Researcher: The target is a bacterial mobilisation domain-containing protein from Lactobacillaceae: MAKLVNKHIRITEQQDQHLSALSAKTGYNVNELIRKILDNIDDVTLTTALSRQQATANREMQLLASRKYIMDTLTRTQVFNNINQIAHYINKYPNNDLGKELIDAFNTVTKRIDQLRSDINEHC

The starting minibinder is: SEERRRIIRASLRPLEEIFDEFRREVRERLAASSGSGSNEELVRLVLKTVDDETDDLRAHFEKAIRQ

Predicted starting complex, target first:
Amino acid sequence: MAKLVNKHIRITEQQDQHLSALSAKTGYNVNELIRKILDNIDDVTLTTALSRQQATANREMQLLASRKYIMDTLTRTQVFNNINQIAHYINKYPNNDLGKELIDAFNTVTKRIDQLRSDINEHC
Amino acid sequence: SEERRRIIRASLRPLEEIFDEFRREVRERLAASSGSGSNEELVRLVLKTVDDETDDLRAHFEKAIRQ
Repeated sequence: MAKLVNKHIRITEQQDQHLSALSAKTGYNVNELIRKILDNIDDVTLTTALSRQQATANREMQLLASRKYIMDTLTRTQVFNNINQIAHYINKYPNNDLGKELIDAFNTVTKRIDQLRSDINEHC
Repeated sequence: SEERRRIIRASLRPLEEIFDEFRREVRERLAASSGSGSNEELVRLVLKTVDDETDDLRAHFEKAIRQ
């Protein structure tokens, strides 16, 4: 009889639900199911899965770093200062029809940039 | 690396689309307005400012891509 050792692991709710469903279908308890999975996994399969996970994680980190770089560039360049200067120029020309329309269009640009910044921050 | 360069270019595209749409809208509103020298001067200043900032932003990202 093989000796058993205790390991403490944390799993996701989805993983727990999956194991519980397999337990009900097969009649094996979760501990037995995990042991069967480990007994049947090989080093090549595991190494391949870990390499794919790491490549995916590296790509996601590069996406986040690139988004943060773009956000820092937007903050540190003159883009926001010159956008405010556009509003200043529009106010110097009190032609109500065109100036008012350009302010409205400019406010839309600001909102779209703010939404882009919010999307980047949500993923950080 | 090439992956980083591709990610940077793909992240820059939404900003360029925002500015392209704004330039298009500014030109449409000028064309729809009663033409005057002050309206044309206002639009010229606005478009030059946006073009200069787009060029500066693009140059900044191109420098980062080379590194």

Modeller: Every structure and binding outcome here comes from computation rather than experimental measurement.

Researcher: The first step changes binder Ile18 to Lys, Val46 to Ile and His60 to Phe. What happens?

Modeller: Predicted affinity decreases sharply. Originally, Ile18 rests against target Val109, Arg112 and Ile113, Val46 against target Ile86, and His60 against target Thr73. The variant has no reliable placement. Lysine may suit that greasy, positively charged patch poorly, but its effect isn't isolated.

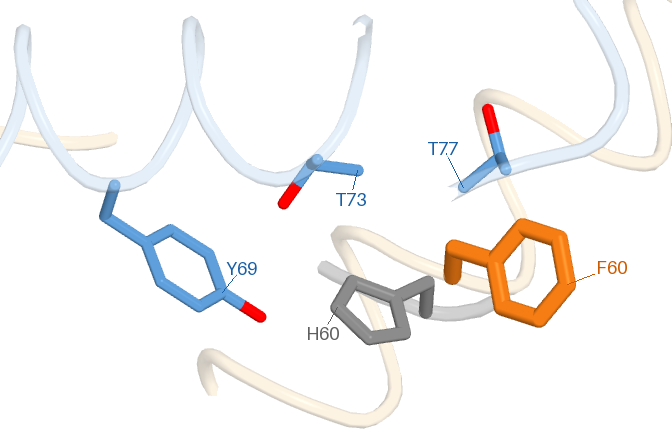
His60 to Phe, overlaid on the earlier pose near target Tyr69, Thr73 and Thr77, with the old side chain gray, the new orange and target residues blue. These views use one predicted model apiece and draw its polar contacts as dashes; some don't hold up in repeat predictions, and the text doesn't count them.

Researcher: What about Phe19 to Met, Leu45 to Arg and Thr49 to Met?

Modeller: They are expected to hurt badly. The original residues meet target Ile113, Tyr89 and Ile86, respectively. The new contacts are uncertain, though disturbed hydrophobic packing is a plausible cause.

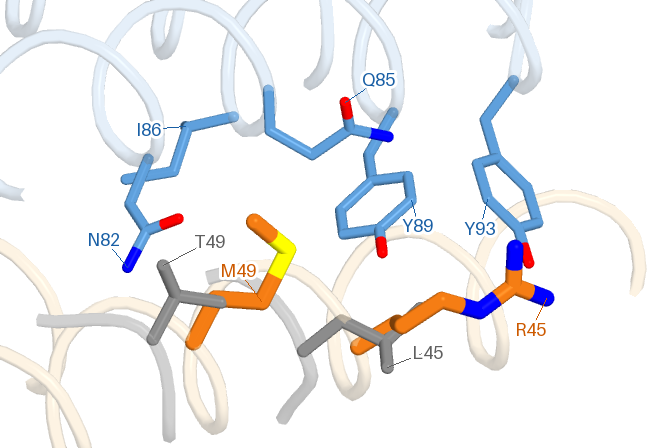
Thr49 to Met and Leu45 to Arg, overlaid on the earlier pose near target Asn82, Ile86 and Tyr89.

Researcher: And Phe22 to Tyr with Arg29 to Lys?

Modeller: The pair underperforms in silico, with no dependable bound arrangement. Binder Phe22 lies against target Ala105, Phe106 and Val109, while binder Arg29 forms a salt bridge with target Glu101. Lysine keeps the charge, so tyrosine's hydroxyl in a nonpolar patch is the likelier problem.

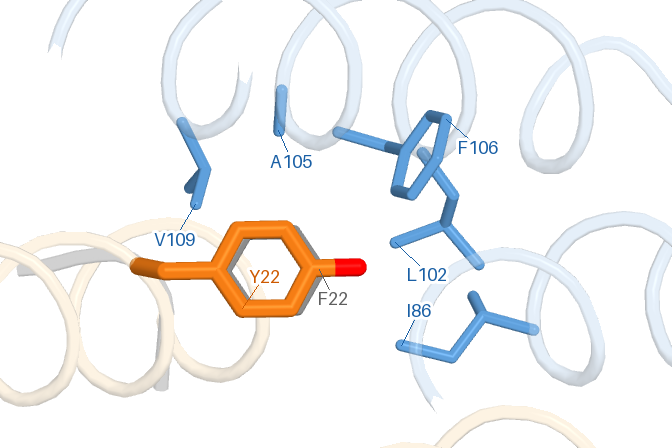
Phe22 to Tyr near target Ala105, Phe106 and Val109.

Researcher: How do Glu53 to Lys and Phe61 to Arg fare in helix 2?

Modeller: The modelled interaction gets much weaker. Glu53 originally hydrogen-bonds to target Asn82, and Phe61 covers target Tyr69, Ile70 and Thr73. Positive side chains could upset either site, but their placement is unresolved.

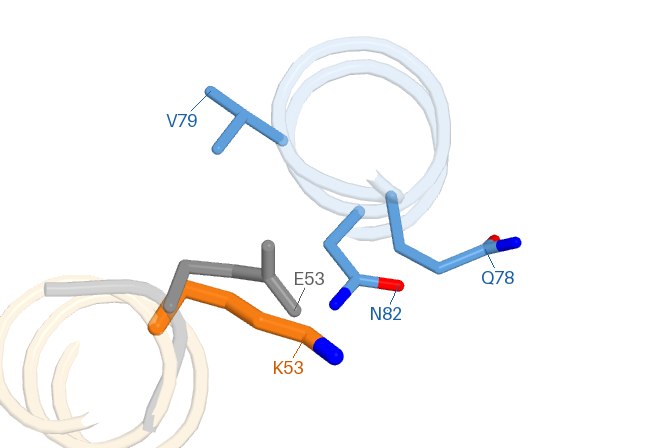
Glu53 to Lys, overlaid on the earlier pose near target Gln78, Val79 and Asn82.

Researcher: What does Leu42 to Phe do alone?

Modeller: It is predicted to weaken binding greatly. Leucine nestles among target Tyr89, Ile90, Tyr93 and Leu102. The variant finds no convincing fit, perhaps because a rigid ring crowds that space.

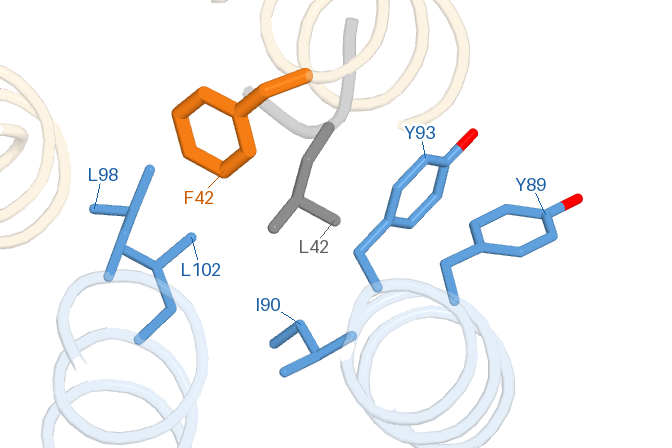
Leu42 to Phe, overlaid on the earlier pose near target Tyr89, Ile90, Tyr93 and Leu102.

Researcher: And next door, Glu41 to Tyr?

Modeller: Predicted affinity decreases steeply. The glutamate only grazes target Tyr93, and the tyrosine can't be placed reliably, so the contacts don't explain this.

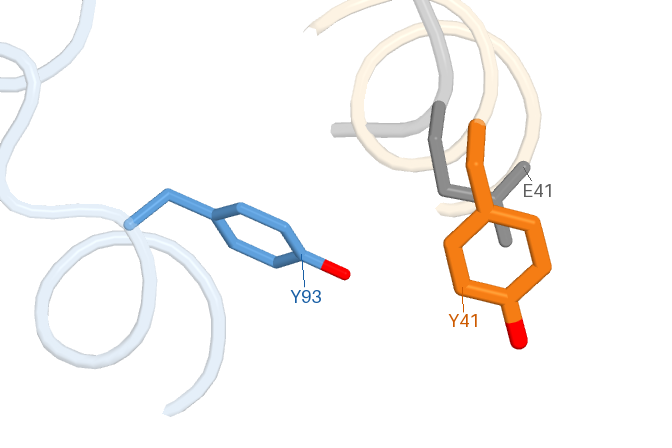
Glu41 to Tyr, overlaid on the earlier pose near target Tyr93.

Researcher: In helix 1, what about Ser11 to Arg with Arg29 to Asn?

Modeller: That underperforms severely in silico, leaving the geometry uncertain. Arginine may be too bulky where Ser11 meets target Ile70, and neutral asparagine cannot keep the salt bridge to target Glu101. Either could matter.

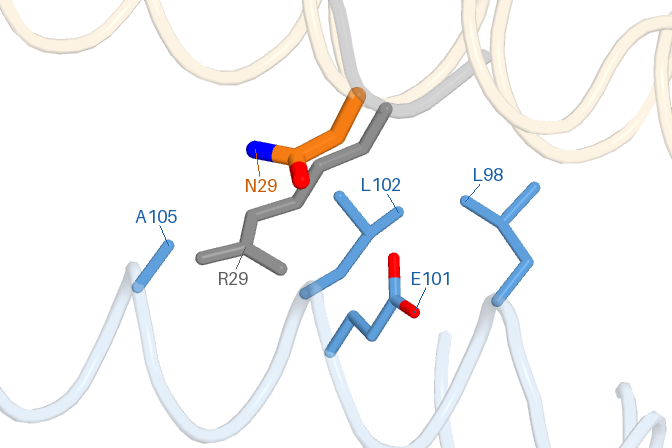
Arg29 to Asn, overlaid on the earlier pose near target Leu98 and Glu101.

Researcher: What comes of His60 to Asp?

Modeller: Predicted binding is about the same, so the starting design remains the current lead. Contact with target Thr73 gives way to a backbone hydrogen bond with target Tyr69. Elsewhere, binder Glu3 loses its salt bridge to target Arg59, and binder Phe19 leaves target Ile113.

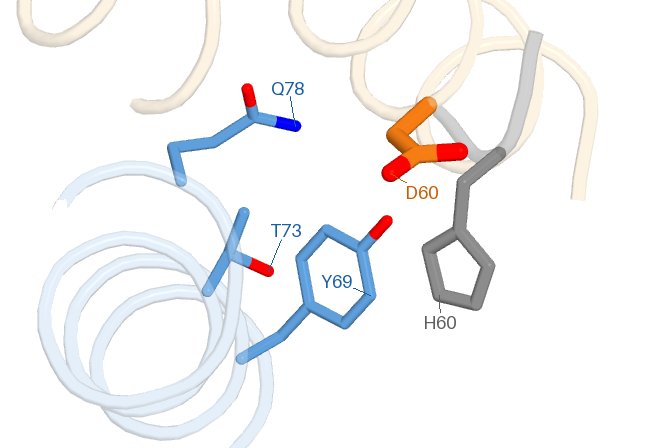
His60 to Asp near target Tyr69, Thr73 and Gln78.

Researcher: And Asn39 to Gln?

Modeller: The modelled interaction gets far weaker. Asn39, early in helix 2, sits against target Leu98. Glutamine's extra methylene may not fit, though there is no trustworthy structure to confirm that.

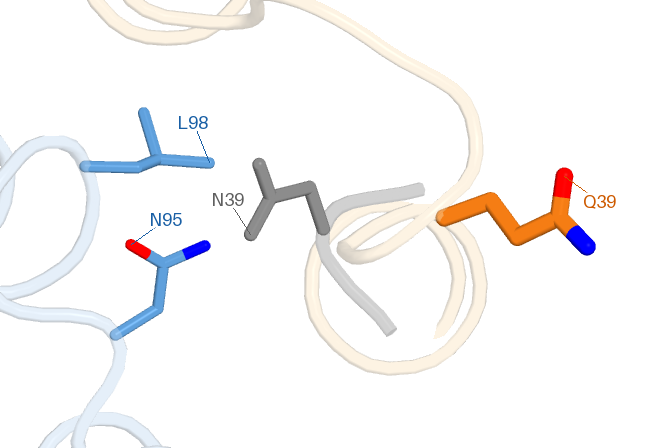
Asn39 to Gln, overlaid on the earlier pose near target Asn95 and Leu98.

Researcher: How about Glu53 to Asp with Phe61 to Gln?

Modeller: Predicted affinity holds roughly level, and neither is kept. Aspartate preserves the hydrogen bond to target Asn82, while glutamine gives up the ring's packing and merely brushes target Tyr69. Helix 1 trades contacts with target Arg59, Leu63 and Ile70 for Gln62, Ser66 and Tyr69, which may compensate.

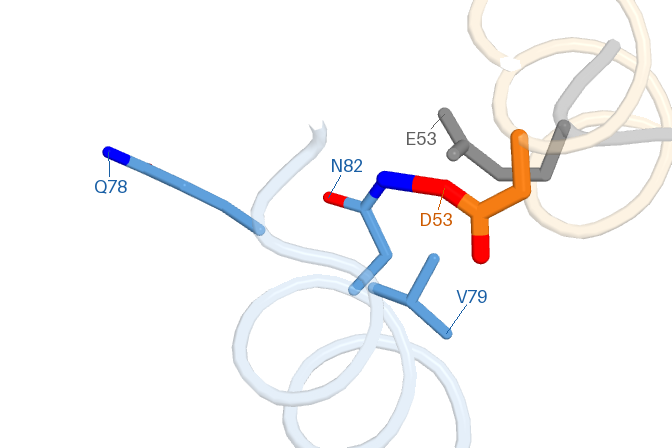
Glu53 to Asp near target Gln78, Val79 and Asn82.

Researcher: This step combines Ile8 to Leu, Arg29 to Lys and Leu45 to Phe. What results?

Modeller: It is predicted to strengthen binding and becomes the current lead. Ile8 only skimmed target Ile70, whereas Leu8 settles against target Ser66. Lys29 retains the salt bridge to target Glu101, and Phe45 offers target Tyr89 a broader, aromatic surface. Binder Ser1 also gains a hydrogen bond to target Gln62, though binder Leu42 and Phe61 lose target Tyr93 and Thr73, respectively. No single replacement can take the credit.

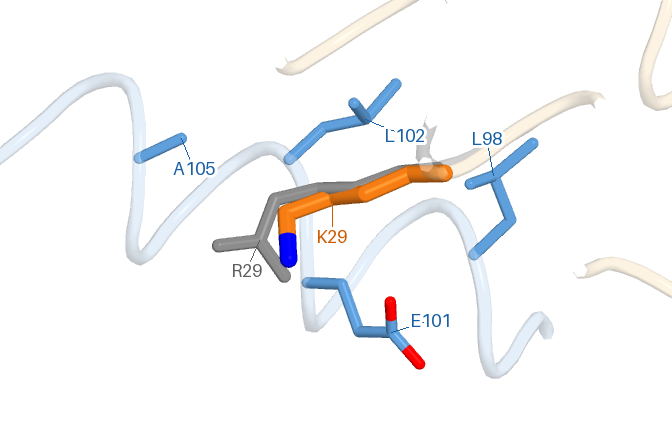
Arg29 to Lys near target Leu98, Glu101 and Leu102.

Researcher: On that lead, what does Phe61 to Tyr do?

Modeller: The modelled interaction is essentially unchanged, so phenylalanine stays. The residue shifts from target Ile70 to Tyr69, adding a backbone hydrogen bond there, while binder Ser1 loses its bond to target Gln62.

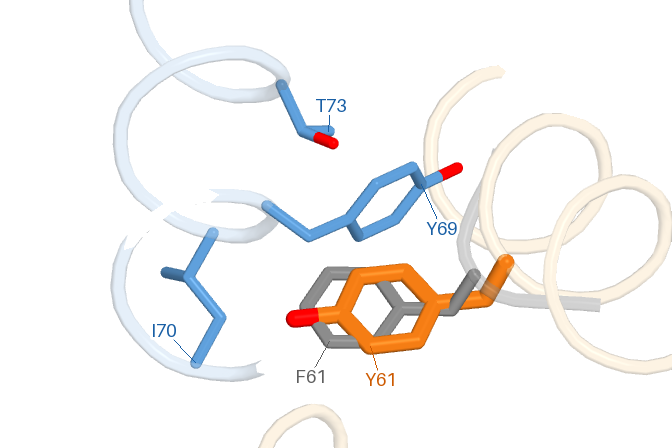
Phe61 to Tyr near target Tyr69, Ile70 and Thr73.

Researcher: And Ile18 to Gln?

Modeller: It is expected to hurt greatly. In the current lead, Ile18 presses against target Val109 and Arg112, but with glutamine no clear complex emerges. This single replacement suggests the site needs a hydrophobic side chain, consistent with the earlier lysine variant.

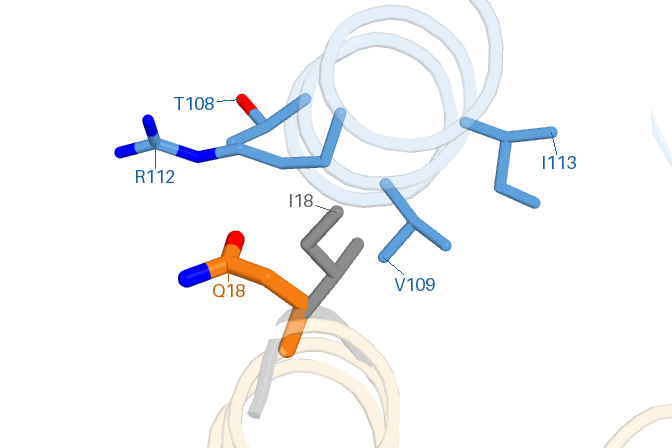
Ile18 to Gln near target Val109, Arg112 and Ile113.

Researcher: What about Ser38 to Ile in helix 2?

Modeller: Predicted affinity decreases a great deal. Serine has no lasting target contact and the variant's placement is uncertain, so the contacts offer no explanation.

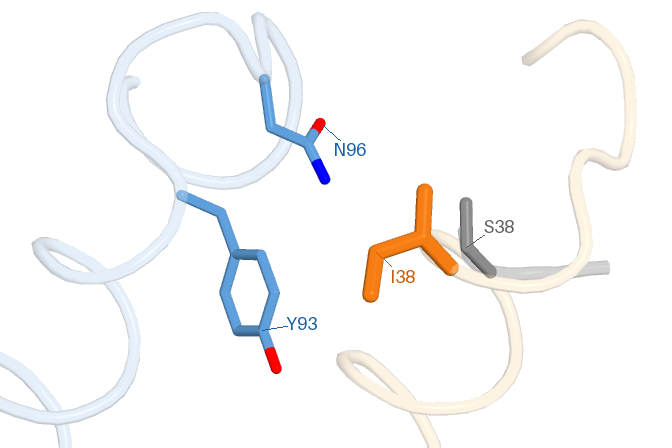
Ser38 to Ile near target Tyr93 and Asn96.

Researcher: And Ser38 to Glu?

Modeller: The modelled interaction gets stronger, and Glu38 joins the current lead. Where serine had no steady partner, glutamate reaches a target loop, lying against Tyr93 and hydrogen-bonding to Asn96. Its length and polar tip probably provide a combination that serine and isoleucine lack.

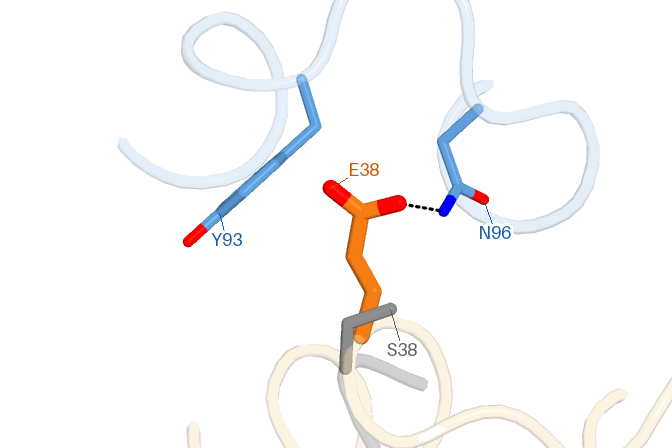
Ser38 to Glu near target Tyr93 and Asn96.

Researcher: How do Ile7 to Phe, Val26 to Asp and Ala64 to Met fare?

Modeller: They are predicted to weaken binding severely. The original residues touch target Leu63, Leu102 and Tyr69, respectively, and the new contacts are unresolved. A charge beside target Leu102 could be costly, as could the added bulk at either other site.

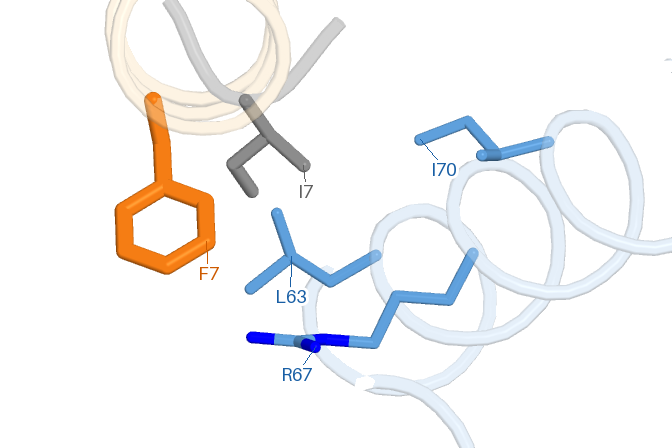
Ile7 to Phe, overlaid on the earlier pose near target Leu63, Arg67 and Ile70.

Researcher: What does Phe22 to Met do?

Modeller: It underperforms in silico. Methionine still reaches target Ala105, Phe106 and Val109, and binder Val46 gains target Phe106, but binder Phe19 loses target Ile113. A flexible chain probably fills this patch less well than the ring.

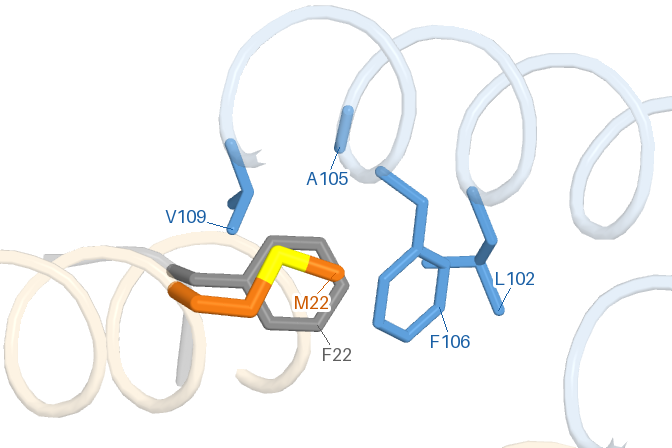
Phe22 to Met near target Ala105, Phe106 and Val109.

Researcher: And Ser11 to Ala with Leu57 to Tyr?

Modeller: Predicted affinity increases, and both carry forward. Binder position 11 moves from target Ile70 to Ser66 and Arg67. Leu57 only grazed target Thr73, Thr77 and Val79, whereas the larger Tyr57 rests on target Leu74. Binder Ile7, Leu12 and Pro14 gain target Gln62, Ile70 and Arg67, respectively. Meanwhile, binder Leu15 leaves target Leu74, and binder His60 and Ala64 lose contacts with target Tyr69. The helices may seat better, but the two effects can't be separated.

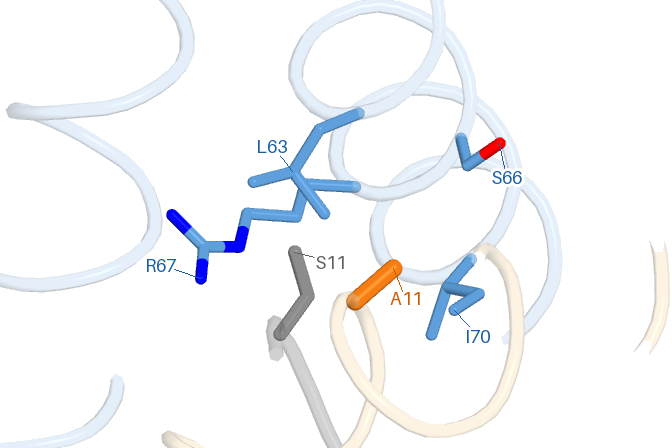
Ser11 to Ala near target Ser66, Arg67 and Ile70.

Researcher: What about Ala11 to His?

Modeller: That is expected to hurt, so alanine stays. Histidine meets target Ile70 instead of Ser66 and Arg67. Binder Pro14, Phe19 and Glu53 lose packing against target Arg67, Ile83 and Asn82, respectively, despite gains for binder Leu15, Thr49 and Ala64. A small residue may let helix 1 sit closer.

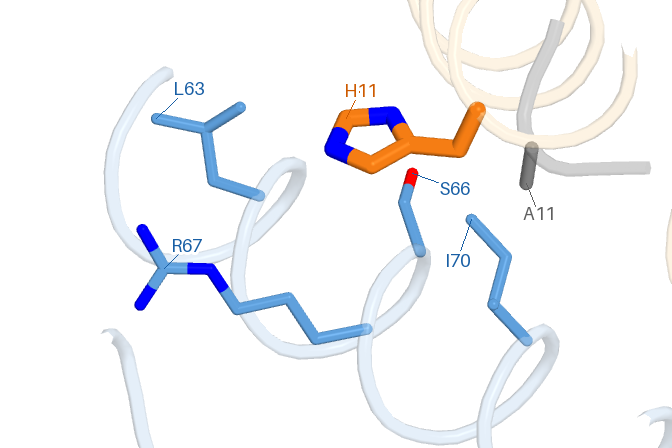
Ala11 to His near target Ser66, Arg67 and Ile70.

Researcher: Which design comes out best overall?

Modeller: The one carrying Ile8 to Leu, Ser11 to Ala, Arg29 to Lys, Ser38 to Glu, Leu45 to Phe and Leu57 to Tyr. It far outperforms the start in silico, with a confidently predicted interface.

Its sequence is: SEERRRILRAALRPLEEIFDEFRREVREKLAASSGSGENEELVRFVLKTVDDETDDYRAHFEKAIRQ

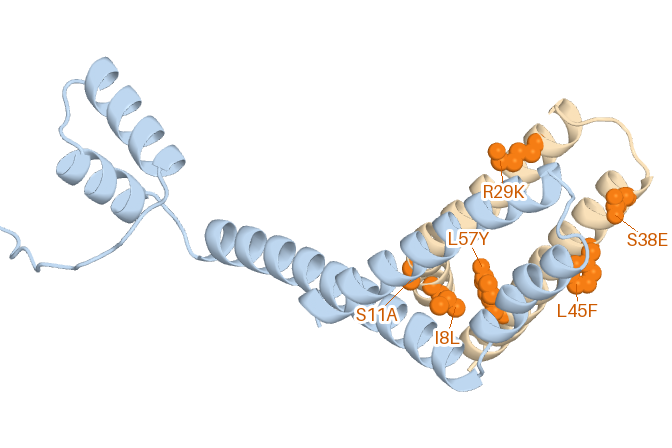
The whole final complex, with the target pale blue, the binder pale orange and side chains that differ from the start as orange spheres.

Researcher: So what does this target want from a binder?

Modeller: The predictions favor a long hydrophobic face across two helices. Single replacements most clearly support binder Ile18 against target Val109, Arg112 and Ile113, binder Phe22 against target Ala105, Phe106 and Val109, and binder Leu42 among target Tyr89, Ile90, Tyr93 and Leu102. They also favor polar Glu38 and Asn39 on the binder, both hydrogen-bonding to target Asn96 in the final design.

Combined replacements point to a small residue at binder position 11 and aromatics at 45 and 57, facing target Tyr89 and Leu74. Binder Glu3, Glu21 and Lys29 add salt bridges to target Arg59, Arg112 and Glu101, while binder positions 53, 60 and 61 tolerate some variation.

In the binder, the predictions argue against polar residues at 18, methionine at 22, bulk at 11, phenylalanine at 42, isoleucine at 38, glutamine at 39 and tyrosine at 41.